The target is a PhiH1 repressor-like protein from Halobacteria: MMLLQLPTDRLILEELQDGRNLGANIADEIDRHKKTATKRLNQLEDYGLVRNIGRGVYEITPRGEIALAHIDEYDRESDQLEALIESEIESTE

Our starting binder is a nanobody, numbered sequentially along its chain: EVQLVESGGGLVQPGGSLRLSCAASGYISGIEVIGWYRQAPGKGREFVAAIYSDGRTVYADSVKGRFTISRDNSKNTVYLQMNSLRAEDTAVYYCAAREKGSYRYAYWGQGTQVTVSS

Predicted structure:
Amino acid sequence: MMLLQLPTDRLILEELQDGRNLGANIADEIDRHKKTATKRLNQLEDYGLVRNIGRGVYEITPRGEIALAHIDEYDRESDQLEALIESEIESTE
Amino acid sequence: EVQLVESGGGLVQPGGSLRLSCAASGYISGIEVIGWYRQAPGKGREFVAAIYSDGRTVYADSVKGRFTISRDNSKNTVYLQMNSLRAEDTAVYYCAAREKGSYRYAYWGQGTQVTVSS
Repeated sequence: MMLLQLPTDRLILEELQDGRNLGANIADEIDRHKKTATKRLNQLEDYGLVRNIGRGVYEITPRGEIALAHIDEYDRESDQLEALIESEIESTE
Repeated sequence: EVQLVESGGGLVQPGGSLRLSCAASGYISGIEVIGWYRQAPGKGREFVAAIYSDGRTVYADSVKGRFTISRDNSKNTVYLQMNSLRAEDTAVYYCAAREKGSYRYAYWGQGTQVTVSS
């Protein structure tokens, strides 16, 4: 199940939309403790929204970009965002 | 490595029902999502339904209320119960699997044809 923590997860995805980045730099940019940002990055990676490409460098994935584009529609009690991601991922080929 | 084999496709009249099966084998412990996609002639591939490892299900709007995805863990098989079938449901249906931590479906079955015709 995809449970986002807002605004932190949105801020992480927005930072990575500008390009791949170190987790420590992301933490500094969004004004969060490194442990907090790392926990969220690991969770976002488990959801497939970001990817660790090695040595603590992360990048946003196509699923992450779709999630961010629709993130204002996120509802913790609904799977609407997951359905939007699944519907759009194949249409964006 | 994961192998997916679909079955249960066929010819059915509008309003009818079919149940598709997706049998999964191989290294399935790392799979987060098993889903169904379909592709009609001359069209792009379209999401239908998915079931997550925790049991949550998601559906495309076009099939909500008519299709039900379910899983039998003892058989490592995912089912798609398709009711109230319409001509626009005619397509090749593909089972696909996505690993935990991956952003794409890496494993695809061969597809099974569903034809809804008067």

The site is largely helical and rich in acidic residues. The binder's Tyr52 in CDR2 and Tyr105 in CDR3 hydrogen-bond to the target's Glu86, with framework Phe47 and Tyr37 resting on Glu86 and Glu90, respectively. Nearby, CDR2 covers the target's Glu82, while CDR3 reaches across to Arg63. All structures and outcomes here are computed, and none has been confirmed by experiment. We compare each mutant with the parent sequence, meaning the best design so far.

It would seem that I28T/R56G leaves predicted affinity for the target lower. The binder's Ile28 in CDR1 has no steady contact, but its Arg56 in CDR2 forms a salt bridge with the target's Glu82 and lies against Met1. Glycine can do neither, a plausible reason why the mutant cannot be placed reliably on the target.

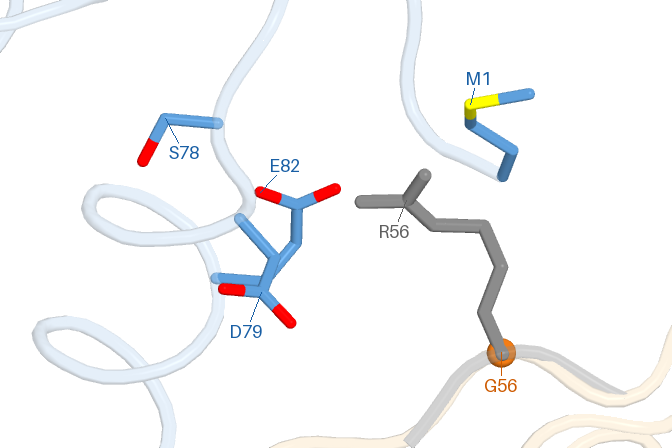
R56G on the parent's pose near target Met1, Ser78, Asp79 and Glu82, with the old side chain gray, the new one orange and the target blue. Only one of the repeated predictions is pictured each time, with dashes for its possible hydrogen bonds; the text counts only contacts that most of the models share.

Mutant R98M/Y105S, modelled against the target, shows a loss in affinity. In CDR3, Arg98 sits close to the target's Arg63, so methionine might relieve some repulsion. But serine is probably too short to replace Tyr105's hydrogen bond and packing at the target's Glu86, and no dependable pose emerges.

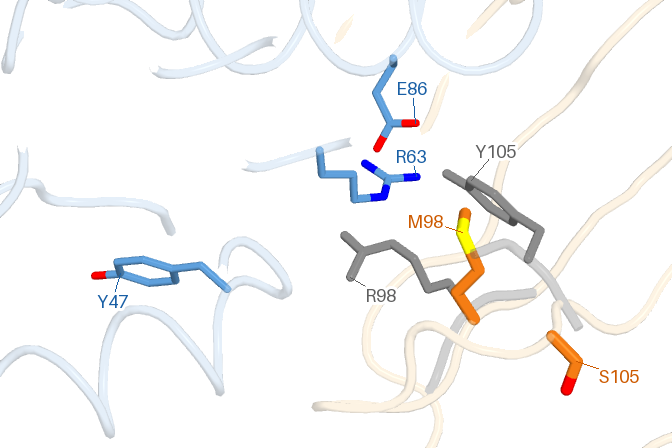
R98M/Y105S on the parent's pose, with target Tyr47, Arg63 and Glu86.

The predicted consequence of R104G/Y105K is weakened binding. The binder's Arg104 has no steady partner here. Lysine at 105 could in principle pair with the target's Glu86, yet the complex becomes uncertain. Charge may be a poor substitute for the ring, or glycine may loosen CDR3.

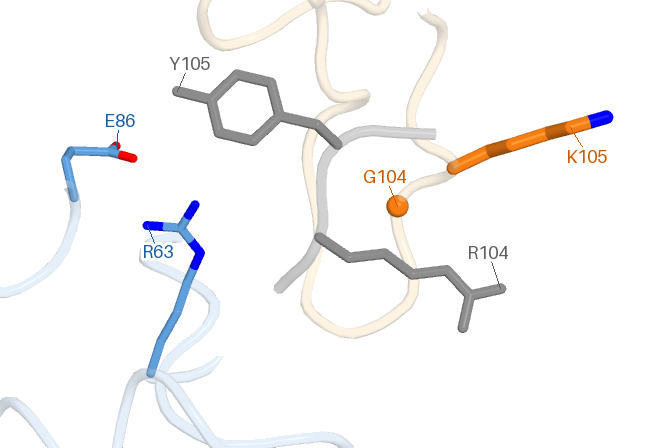
R104G/Y105K on the parent's pose, with target Arg63 and Glu86.

The G30S/V58I mutant should, by prediction, bind less tightly than the parent sequence. Gly30 in CDR1 makes no lasting contact, while Val58 in CDR2 lies against the target's helical Glu82 and Ala83. Isoleucine's extra carbon might crowd that helix, though without a reliable pose this is conjecture.

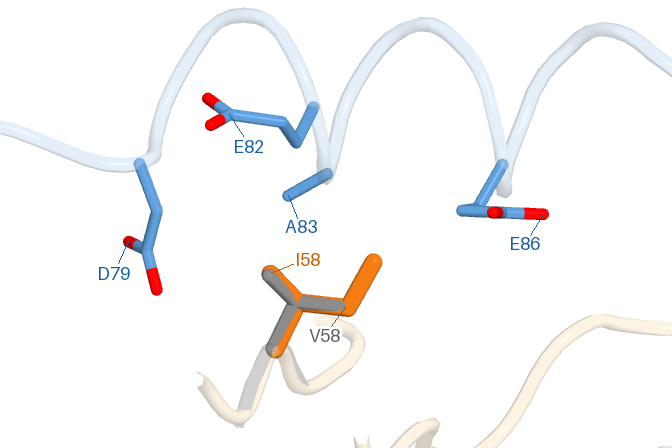
V58I on the parent's pose, with target Asp79, Glu82, Ala83 and Glu86.

Y103F/Y105D is expected to show weaker binding than the parent sequence. In CDR3, Tyr103 hydrogen-bonds to the target's Arg51 and also rests on Thr61, Pro62 and Arg63. Phenylalanine drops its hydroxyl, while aspartate at 105 brings negative charge toward the target's Glu86. Either could explain why the mutant finds no clear placement.

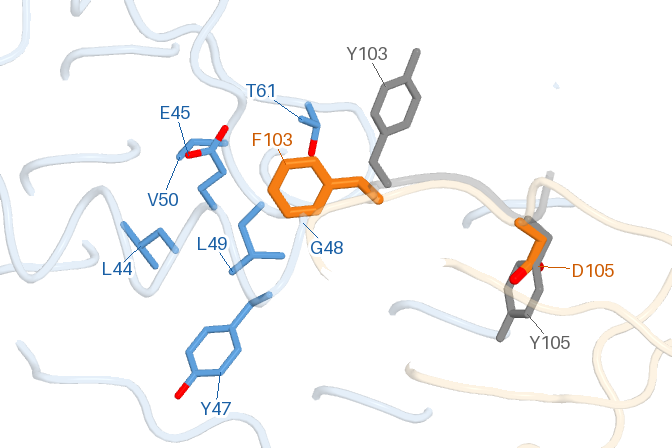
Y103F/Y105D on the parent's pose, with target Glu45, Tyr47, Gly48, Thr61 and neighbors.

R56I/R98K would seem to lower the predicted affinity. Isoleucine cannot keep the binder's salt bridge from position 56 to the target's Glu82, and lysine at 98 retains the positive charge that sits near the target's Arg63. The pose is unresolved, and the lost bridge is again a reasonable suspect.

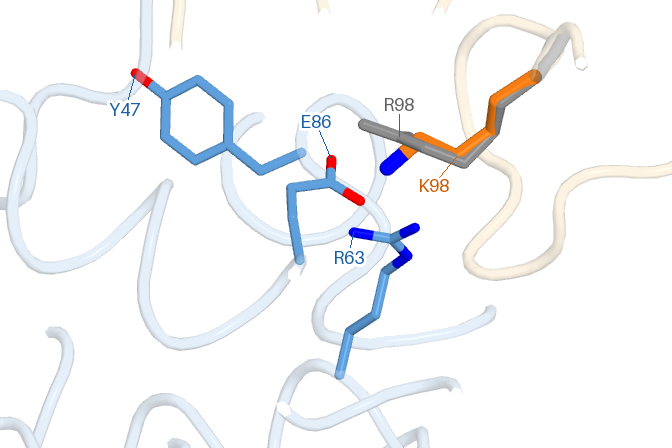
R98K on the parent's pose, with target Tyr47, Arg63 and Glu86.

For Y59E/Y103H, the model gives a loss in affinity and no trustworthy pose. Tyr59 in CDR2 only grazes the target's Ala83, but glutamate adds negative charge near an acidic helix. Histidine at 103 offers a smaller ring to the target's Thr61 and Pro62. We cannot separate the two effects.

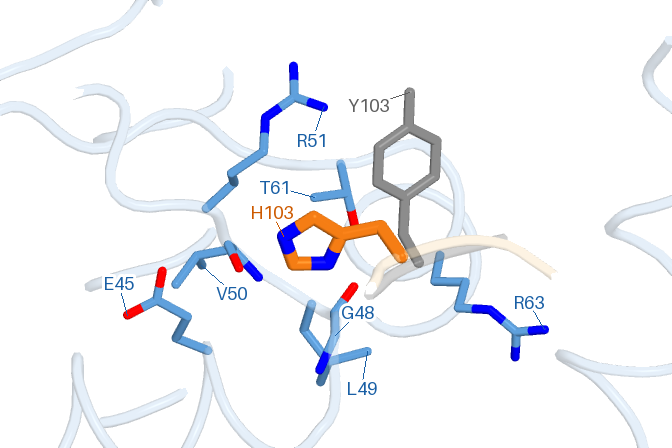
Y103H on the parent's pose, with target Arg51, Thr61, Arg63 and neighbors.

With E32D/V33T, the computed consequence is weakened binding. Both substitutions are conservative, and neither original CDR1 residue touches the target steadily. The contacts do not explain this result, or why the pose becomes uncertain.

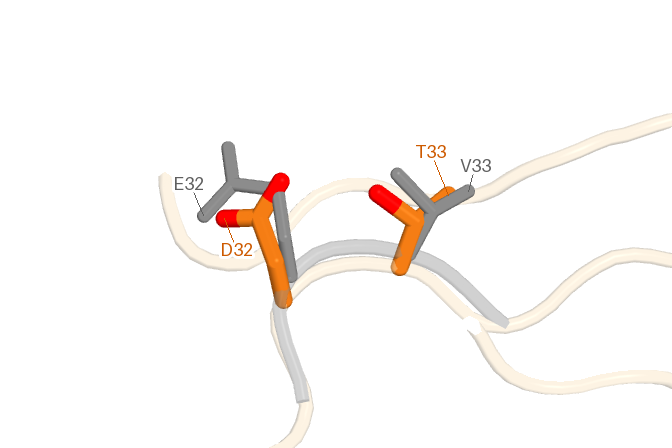
E32D/V33T on the parent's pose, with no target residue close enough to draw.

The E32F/D54G mutant is predicted to bind more tightly than the parent sequence. Where Glu32 had no partner, Phe32 settles against the target's Tyr47. In CDR2, Gly54 gives up aspartate's faint touch on the target's Met1. Elsewhere, the binder's Arg56 and Arg98 gain hydrogen bonds to the backbone of Ser78 and Tyr47, respectively, and its Lys100 meets Asp46. Both the aromatic contact and the removal of two negative charges plausibly suit this acidic target. We carry both substitutions forward.

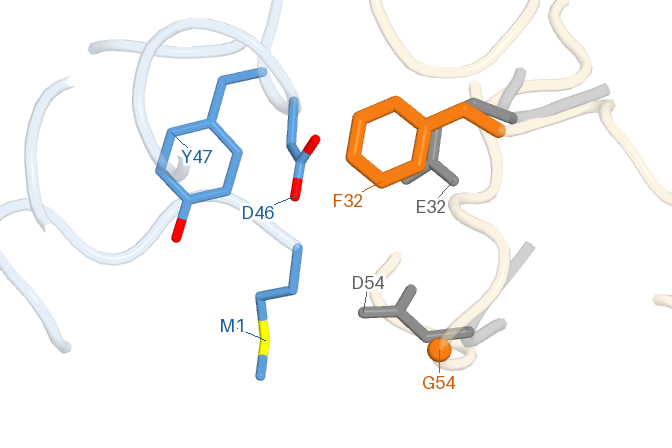
E32F/D54G, with target Met1, Asp46 and Tyr47.

V33T/Y59S is expected to show much stronger binding than this new parent. Thr33 brushes the target's Glu86, which valine did not. Tyr59 had by now acquired a backbone hydrogen bond to the target's Asp79, whereas Ser59 only skims Asp79 and Ala83. The new contacts of note lie elsewhere: framework Arg45 gains a salt bridge and a hydrogen bond to the backbone at the target's Glu90, and the binder's Tyr52 leans on Glu82. So the benefit may be indirect. Notice that V33T earlier belonged to a losing pair, so its context or its companion matters. Both substitutions join the parent sequence.

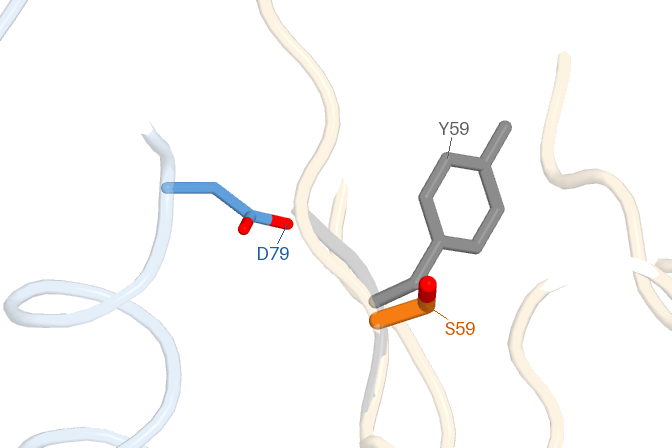
Y59S, with target Asp79.

It would seem that V58A/S102G raises predicted affinity. Ala58 lies on the target's Asp79 and Glu82, as valine does in the parent, and Gly102 in CDR3, like serine, just grazes Tyr47, Gly48 and Arg63. However, the binder's Phe47 now reaches Ala83, and its Arg56 hydrogen-bonds to the backbone of Arg76. Smaller side chains may let the surfaces sit closer. This mutant becomes the parent sequence.

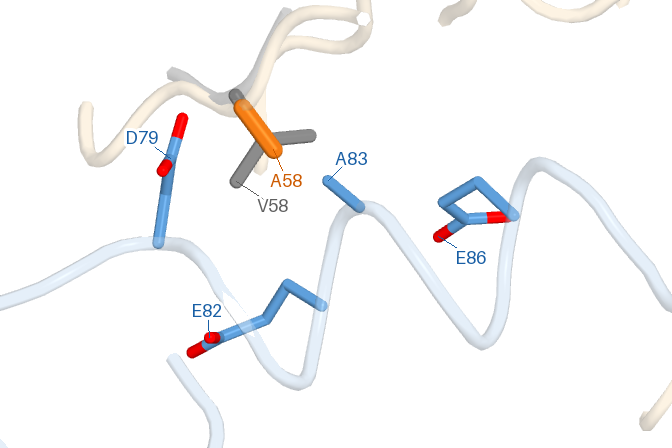
V58A, with target Asp79, Glu82, Ala83 and Glu86.

Modelled against the target, T57L/Y105R shows a large loss in affinity. Thr57 in CDR2 has only a glancing contact with the target's Asp79. Tyr105, though, now hydrogen-bonds to Glu86, rests on Glu86 and Glu90, and binds Glu90 through its backbone. Arginine complements those charges, yet no reliable pose forms, suggesting that the ring's fit matters more.

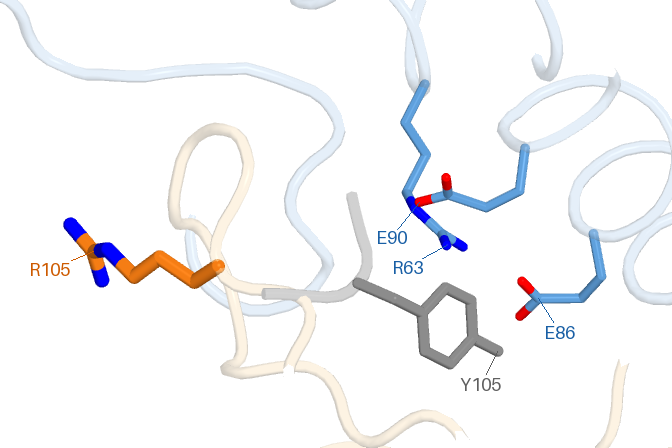
Y105R on the parent's pose, with target Arg63, Glu86 and Glu90.

The predicted consequence of G101H/G102W is greatly weakened binding. In CDR3, Gly101 makes a backbone-to-backbone hydrogen bond with the target's Asp46. His101 instead engages Glu45, and Trp102 trades glycine's light contacts for packing on Arg51. The binder's Tyr37 and Arg98 gain bonds to Glu86 and its Arg56 meets Tyr47, but Arg45 loses its hydrogen bond to Glu90, and Arg56 those to Arg76 and Ser78. The added bulk apparently shifts the binder, and the new contacts do not compensate.

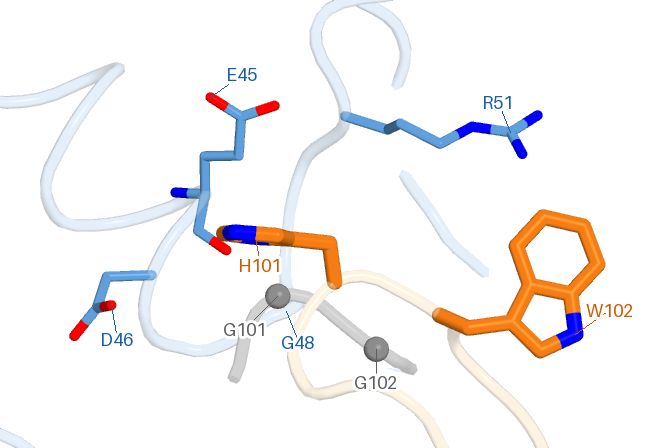
G101H/G102W, with target Glu45, Asp46, Gly48 and Arg51.

A58V/Y105W should bind far less tightly than the parent sequence, by the model's estimate, and its placement is uncertain. Valine restores a side chain that earlier parents accommodated beside the target's Glu82, so suspicion falls more on tryptophan. It is aromatic, but bulkier than tyrosine and without the hydroxyl to offer the target's Glu86.

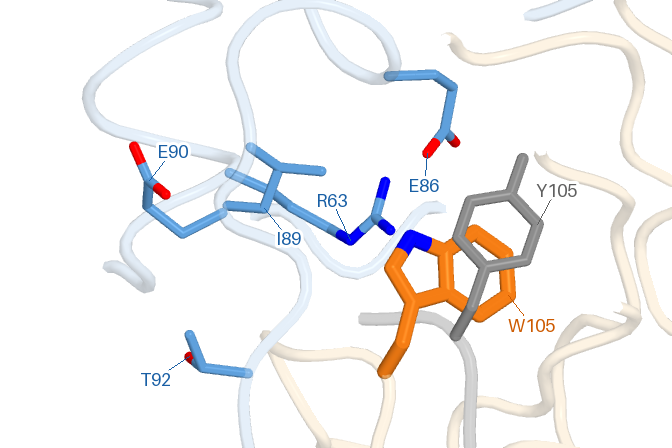
Y105W, with target Arg63, Glu86, Ile89, Glu90 and Thr92.

G101P/R104H is expected to show much weaker binding than the parent sequence. Proline restricts the backbone and lacks an amide hydrogen, which could disrupt Gly101's bond to the target's Asp46. The binder's Arg104 now lies on the target's Ile89 and hydrogen-bonds to its backbone, a reach that histidine may not match. No firm pose emerges to tell these apart.

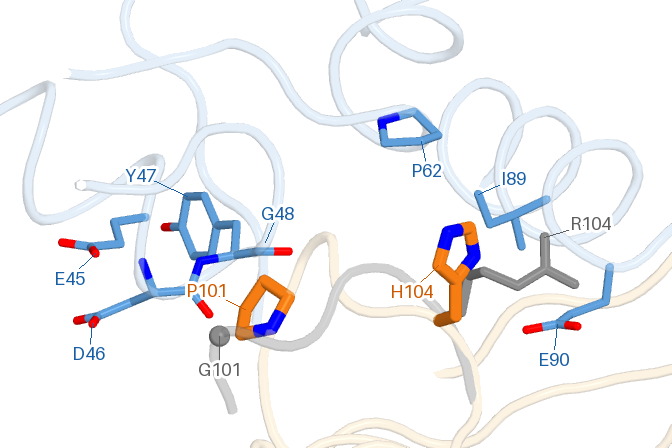
G101P/R104H on the parent's pose, with target Asp46, Ile89 and neighboring residues.

A58Q/Y105S would seem to leave predicted affinity far lower, with no settled pose. Glutamine puts a longer side chain where Ala58 meets the target's Asp79 and Glu82, and serine removes the ring that spans Glu86 and Glu90. Crowding and lost packing could both contribute.

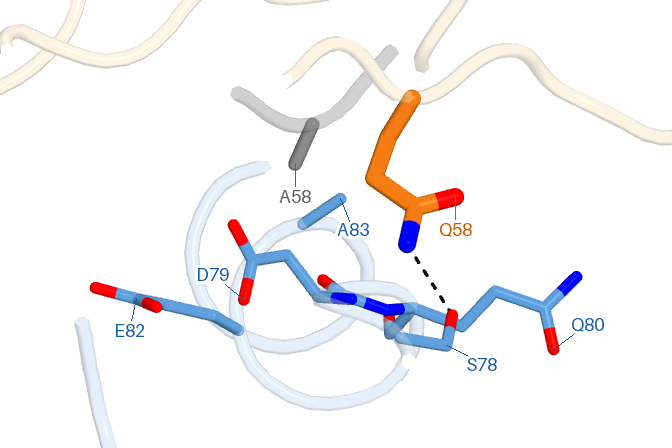
A58Q, with target Ser78, Asp79, Gln80, Glu82 and Ala83.

The best design overall carries E32F/V33T/D54G/V58A/Y59S/S102G and is predicted, with a confident interface, to bind far better than the start: EVQLVESGGGLVQPGGSLRLSCAASGYISGIFTIGWYRQAPGKGREFVAAIYSGGRTASADSVKGRFTISRDNSKNTVYLQMNSLRAEDTAVYYCAAREKGGYRYAYWGQGTQVTVSS

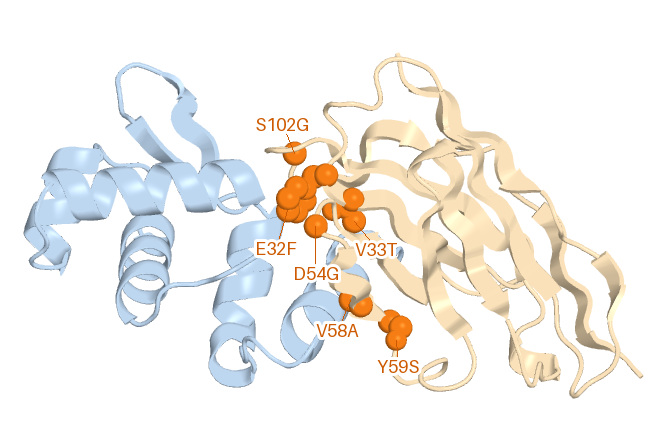
The final complex, with the target pale blue, the binder pale orange and side chains that differ from the start as orange spheres.

So what does this target want? The predictions favor aromatic side chains along its acidic helix: the binder's Tyr52 and Tyr105 hydrogen-bonding to Glu86, Phe47 lying alongside, and Tyr37 and Trp108 covering the adjoining Glu90. Around these they favor positive partners for the target's carboxylates, with Arg45 to Glu90, Arg56 to Glu82, Lys64 to Asp79 and Lys100 to Asp46. They also favor Phe32 on the target's Tyr47, Tyr103 over Thr61 and Pro62, and Arg104 against Ile89.

Elsewhere the binder does best in the model with small residues: Thr33, Gly54, Ala58, Ser59, Gly101 and Gly102. The predictions argue against bulk at 58, 101 and 102, against added negative charge facing the acidic helix, and against replacing Arg56, Tyr103 or, most consistently, Tyr105. Because every mutant changes two residues, each of these single-position preferences remains an inference.